The target is a glutaredoxin family protein from Psychrobacter.

Target sequence: MHNDNSIKTLRNRVVAARPDLGNIENIDQWWLLGTTGCHLCDVATQLLTQFQAVQPITYQYVDIADFDESLMMEFATSIPVLLTKTQRLDYPFSVMDLQQLLAS

Starting nanobody, numbered sequentially: QVQLQESGGGLVEAGGSLRLSCLGSGLISSLYLMGWFRQAPGKEREFVASIFRASGKTNYADSVKGRFTISRDNAKNTVYLQMSSLKPEDTAVYYCAGPGGAGRAVWGQGTQVTVSS

Structure prediction before any mutation:
């Protein structure tokens, strides 16, 4: 059994790589994992920016190039990935998927 | 569709040098990260090195740090692995890899590197 515990562990590894994400202003935000040069990451950023205009969420972009190799490999083929306190959502995702994520 | 093709493998004496190339074709703009892996007979495939397309940031396996250098020529859609101070334990099939979509990697066919003592 490692579903919700897997997300908590994964978030802890991200904070270990990026300690600023553990601060009060960042820990409750949605984290969009991506990297520069990732076209789908640009598409996901545009979607979240549009969603944020009409829904009460905040998000922070997190570049996986800042991770060590072990953590980077968790996401290397999956980005863009949306990571919340309790869930992981790998692209493709839609406005409907974001609405469900917000309600949960 | 992304396709990767390795070249540059061969037989080399211990202490020697070799440069591998990986040419990408197709939808190569999706290749924000490229890497080299290797597999010796009877062993699991292992990570060797990686490079981010935009930043040029690199990662290396501990076993090759200081001996191997990964680099990238974005205009030629090519990634290189410069191998120096080669050892018999570097003998393996070397594979180039990148993101293939839907959480999968795309792999090249592999190129054999054999280091004689």
């Amino acid at each position: 059994m490692h579903n919700d515990n897997s997300i908590k562990t994964l978030r802890n590894r991200v904070v270990a790589a990026r300690p600023d994400l553990g601060n009060i202003e960042n820990i409750d935000q949605w984290w969009l994992l991506g990297t520069t040069g990732c076209h789908l990451c640009d598409v996901a950023t545009q979607l979240l920016t549009q969603f944020q205009a009409v829904q009460p969420i905040t998000y922070q972009y997190v570049d996986i190039a800042d991770f060590d190799e072990s953590l980077m490999m968790e996401f290397a083929t999956s980005i863009p990935v949306l990571l919340t306190k309790t869930q992981r959502l790998d692209y493709p995702f839609s406005v409907m998927d974001l609405q469900q994520l917000l309600a949960s | 569709q992304v396709q990767l093709q390795e070249s540059g493998g061969g037989l080399v004496e211990a202490g020697g040098s070799l440069r591998l190339s990986c040419l990408g074709s197709g939808l190569i703009s999706s290749l924000y990260l490229m890497g080299w892996f290797r597999q010796a007979p009877g062993k699991e495939r292992e990570f060797v090195a990686s490079i981010f397309r935009a930043s040029g940031k690199t990662n290396y396996a501990d076993s090759v740090k200081g001996r191997f250098t990964i680099s990238r020529d974005n205009a030629k859609n090519t990634v290189y692995l410069q191998m120096s101070s080669l050892k018999p334990e570097d003998t393996a099939v070397y594979y180039c890899a990148g993101p293939g979509g839907a959480g999968r990697a795309v792999w090249g066919q592999g190129t054999q590197v054999t280091v004689s003592s």

All structures and outcomes here are computer predictions, not measurements.

Q: What happens when the binder's A becomes G at position 54 and A becomes F at position 105?

A: The variant ranks higher and becomes the working design. In CDR3, A105 only grazed target T77, whereas F105 rests against both M73 and T77. In CDR2, G54 loosens contact with target T36. The ring meeting a nonpolar methionine probably explains the gain, though neither swap is tested alone.

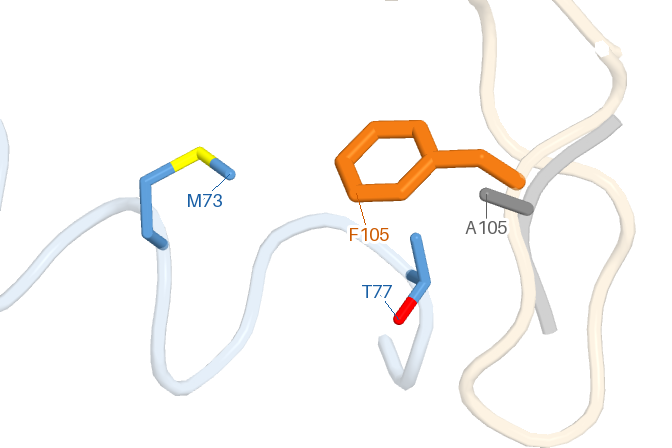
A to F at position 105 beside M73 and T77, with the old side chain gray, the new one orange and target residues blue. The close-ups each come from a single predicted structure, whose polar contacts are dashed; a bond that most other predictions lack is treated as absent in the text.

Q: What about S to Y at position 29, Y to F at 32 and G to N at 54?

A: This ranks lower and is dropped. In CDR1, Y32 lies against target T35, C38 and I79 and hydrogen-bonds to the backbone of A76. F32 keeps the packing but, lacking a hydroxyl, loses the bond. That may outweigh Y29 settling against target H39 and N54 against T36.

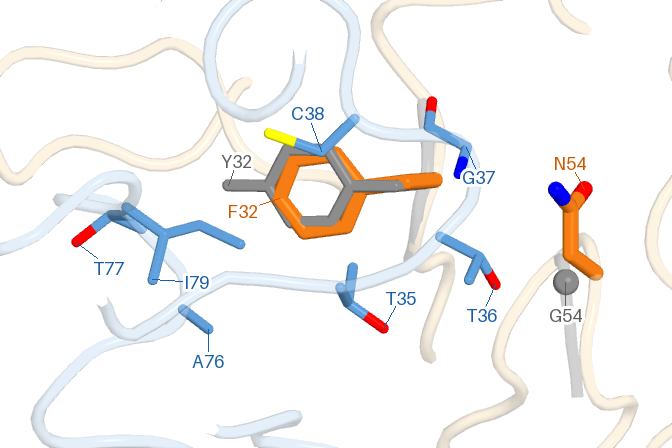
Y to F at position 32 and G to N at 54, near T35, T36, C38 and A76.

Q: Suppose Y to F at position 32 comes with R to M at 104?

A: The design ranks far lower and is discarded. F32 again gives up the bond to target A76, and binder G103 loses a hydrogen bond to T77. M104 only brushes T77, as R104 did, so the missing bonds are the likelier cause.

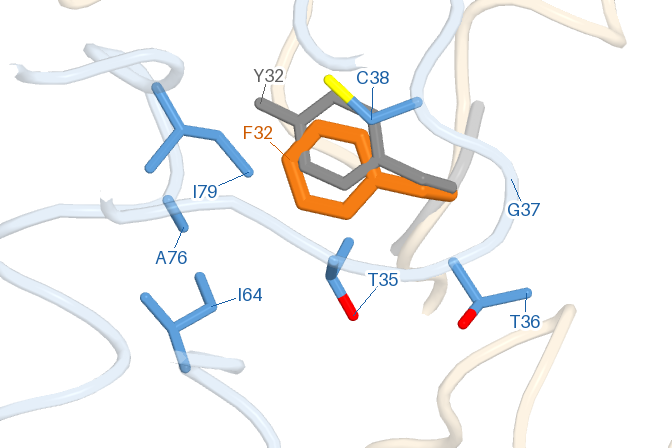
Y to F at position 32, near T35, C38, A76 and I79.

Q: How do Y to W at position 32 and G to V at 101 fare?

A: They rank far lower, and neither stays. The larger W32 ring covers target T35, C38 and I79 but makes no bond to A76, while V101 loses glycine's light touch on T77. Aromatic bulk seems insufficient at 32, though valine may also strain CDR3.

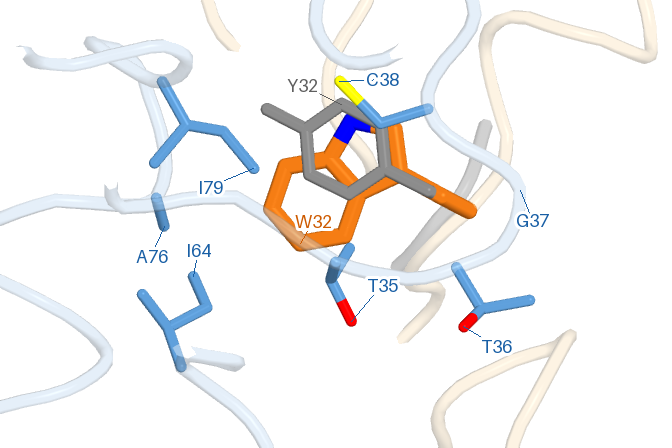
Y to W at position 32, near T35, C38, A76 and I79.

Q: What follows from F to L at position 52 and P to L at 99?

A: A far lower rank, so the working design stands. F52 in CDR2 had filled a largely nonpolar patch of target T35, I64, A65 and M72, while P99 in CDR3 skimmed A76 and T77. The variant cannot be placed reliably, so losing the ring is only a plausible explanation.

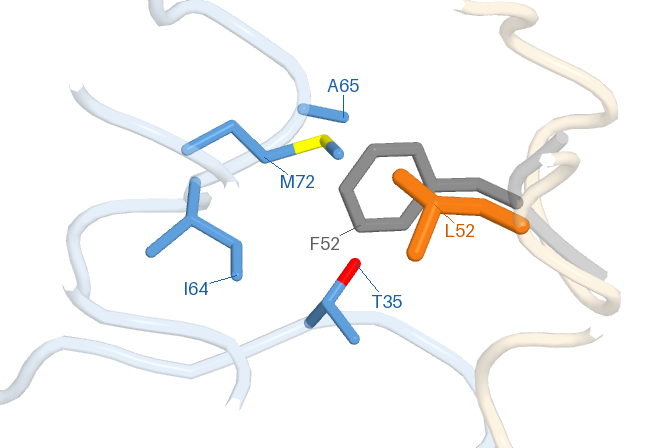
F to L at position 52, with T35, I64, A65 and M72.

Q: And Y to R at position 32 with K to Q at 57?

A: This pair ranks far lower and is set aside. No dependable binding arrangement emerges. Arginine would bring charge to the mostly nonpolar surface around target C38 and I79, and glutamine might disturb K57's hydrogen bond to the backbone of target A65.

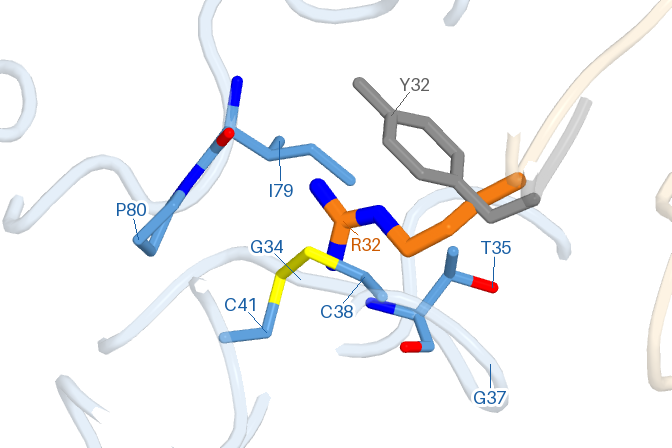
Y to R at position 32, laid onto the earlier design's pose near T35, C38 and I79.

Q: Where do S to I at position 30, R to L at 53 and F to L at 105 lead?

A: To a lower rank, and all are dropped. L105 retains target T77 but no longer reaches M73, and binder G103 loses its backbone-to-backbone bond with T77. I30 just grazes target H39, and position 53 has no lasting contact either way, so suspicion falls on the missing ring.

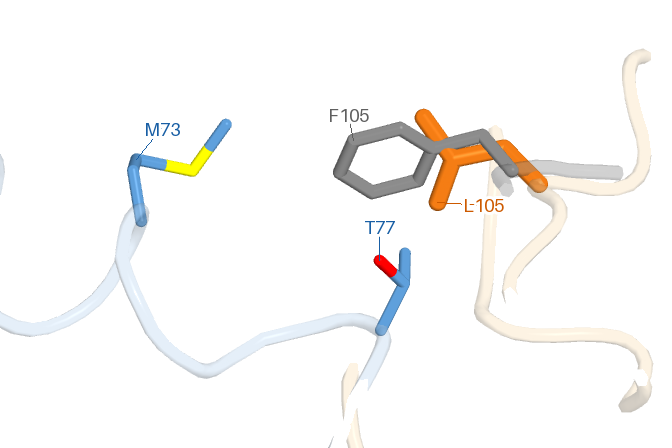
F to L at position 105, with M73 and T77.

Q: What comes of G to Y at position 54 and K to I at 57?

A: The rank is about the same, and the working design is retained. Y54 spreads over target T36 and G37, while I57 stays against A65 but loses lysine's hydrogen bond. Gain and loss may cancel.

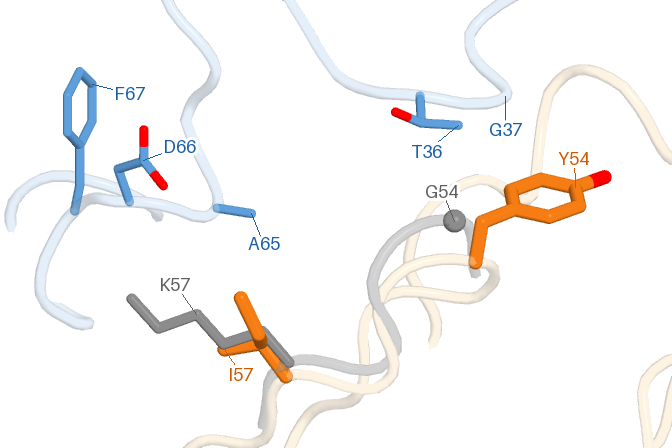
G to Y at position 54 and K to I at 57, near T36, G37, A65 and D66.

Q: Consider Y to R at position 32, K to Y at 57 and F to V at 105. What results?

A: The variant ranks far lower and goes no further. Its placement is too uncertain to read new contacts. The swaps remove side chains that bonded to target A76 and A65 and covered M73, and any of these losses could matter.

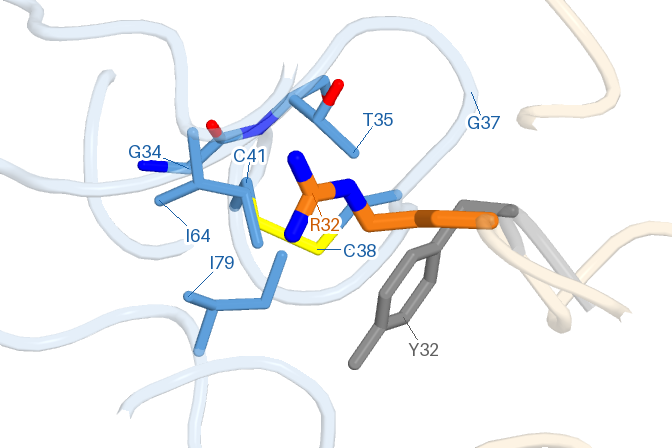
Y to R at position 32, overlaid on the earlier design's pose near T35, C38 and I79.

Q: What of S to T at position 29, F to Y at 52 and G to N at 101?

A: Together they rank far lower and are abandoned. The model finds no convincing fit. A hydroxyl may be unwelcome where F52 met target I64 and M72, but the other swaps, at residues that lightly touched the target, could also alter the loops.

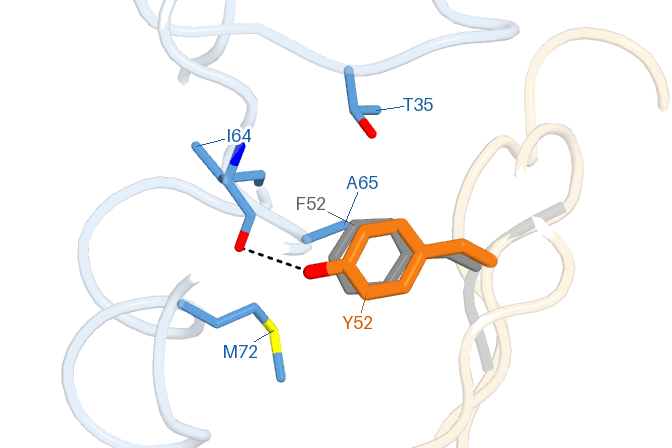
F to Y at position 52, with T35, I64, A65 and M72.

Q: What do P to A at position 99 and R to K at 104 do?

A: They rank higher, and both enter the working design. A99 sits against target T77, which proline only skimmed, and K104 touches it as faintly as arginine did. Binder N59 gains contact with M72, although G103 loses one of its bonds to T77. Removing proline's constraint may help CDR3 settle, but the credit cannot be separated.

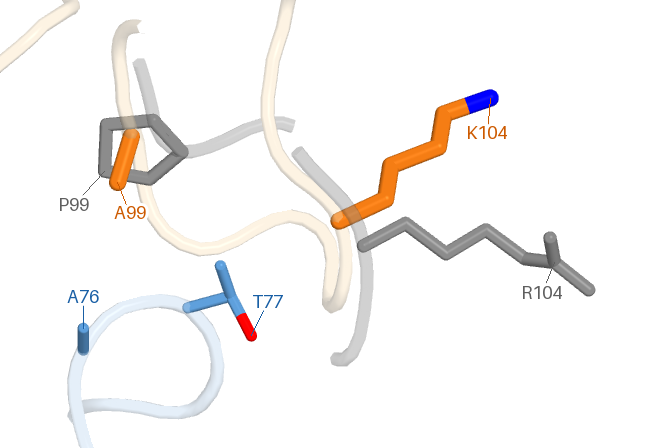
P to A at position 99 and R to K at 104, near A76 and T77.

Q: How does the design take Y to F at position 32, K to F at 104 and F to L at 105?

A: It ranks far lower, so the swaps are rejected. F32 loses the bond to target A76, L105 lets go of M73, and F104 hardly meets T77. Binder N59 also loses a bond to E69. New contacts from binder A102 to I79 and Y91 apparently cannot compensate.

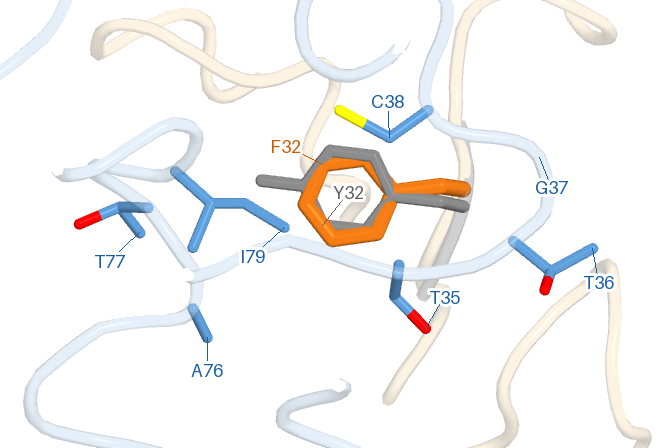
Y to F at position 32, near T35, C38, A76 and I79.

Q: What if A becomes W at position 99 and K becomes H at 104?

A: The rank holds roughly level, and neither swap is adopted. W99 extends across target M73, A76 and T77, H104 remains peripheral, and binder A102 gains backbone bonds to T77 and I79. However, binder F37 leaves M73, and N59 loses M72 and its bond to E69. Contact seems to be redistributed without net benefit.

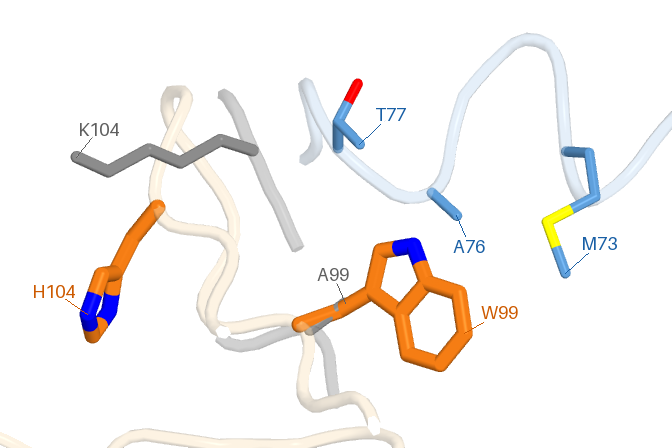
A to W at position 99 and K to H at 104, near M73, A76 and T77.

Q: What about Y to H at position 32 with G to N at 103?

A: This round ranks lower, leaving the working design unchanged. H32 preserves the packing and the bond to target A76, and N103 keeps the backbone bond to T77, so these contacts do not explain the drop. It may reflect binder F37 and N59 parting from target M73 and E69.

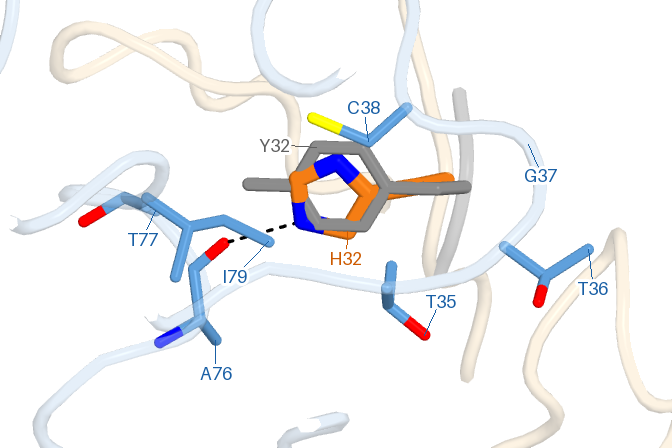
Y to H at position 32, near T35, C38, A76 and I79.

Q: How do S to R at position 30, R to L at 53 and G to V at 54 turn out?

A: The variant ranks higher and is the new working design. V54 nestles against target T36, R30 brushes H39, and L53 makes no persistent contact. Valine may suit threonine's methyl group, but N54 and Y54 also reached T36 in rounds without a gain, so the cause remains uncertain.

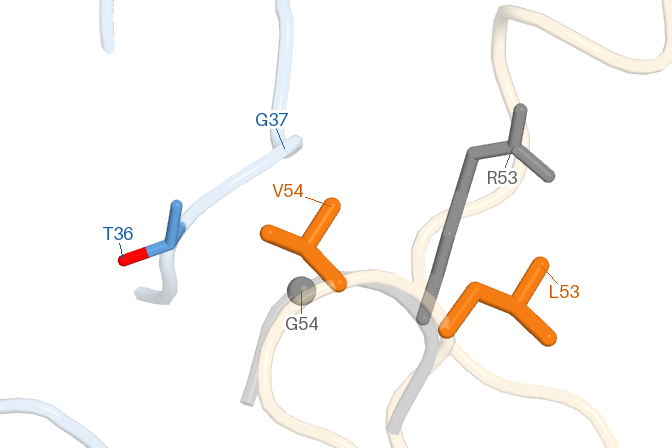
G to V at position 54 and R to L at 53, near T36 and G37.

Q: And L to F at position 31 with F to A at 52?

A: The pair ranks far lower and is not kept. A52 retains only a faint touch on target A65, vacating T35, I64 and M72, while F31 loses leucine's slight contact with G37. The emptied nonpolar patch is the likely cost.

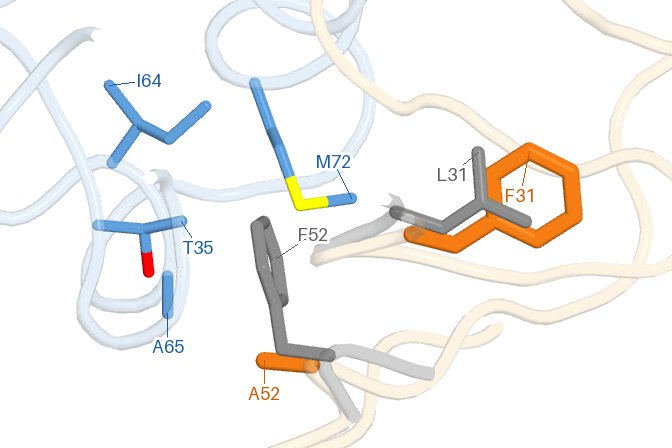
F to A at position 52 and L to F at 31, near T35, I64, A65 and M72.

The best design overall comes from round 15. It ranks far higher than the start, has a confidently predicted interface, and carries R30, L53, V54, A99, K104 and F105.

Final sequence: QVQLQESGGGLVEAGGSLRLSCLGSGLISRLYLMGWFRQAPGKEREFVASIFLVSGKTNYADSVKGRFTISRDNAKNTVYLQMSSLKPEDTAVYYCAGAGGAGKFVWGQGTQVTVSS

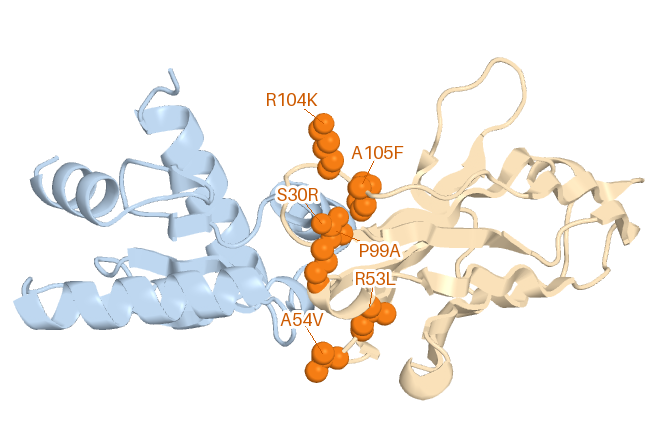
The final complex, target pale blue and binder pale orange, with side chains that differ from the start as orange spheres.

The predictions favor three aromatic anchors on the binder: Y32 against target T35, C38 and I79, with its hydrogen bond to A76; F52 over T35, I64, A65 and M72; and F105 across M73 and T77. Around them, framework F37 and F47 cover target M73, N59 bonds to the backbone of E69, and K57 forms a salt bridge with D66. Compact V54 and A99 meet target T36 and T77, while the backbones of G103 and S29 bond to T77 and H39.

Since swaps always came in groups, single positions are judged by inference. Even so, the predictions favor avoiding charge or loss of the A76 bond at 32, a smaller or more polar side chain at 52, and an aliphatic replacement at 105. Extra bulk at 54 or 99 brings more contact but no evident advantage.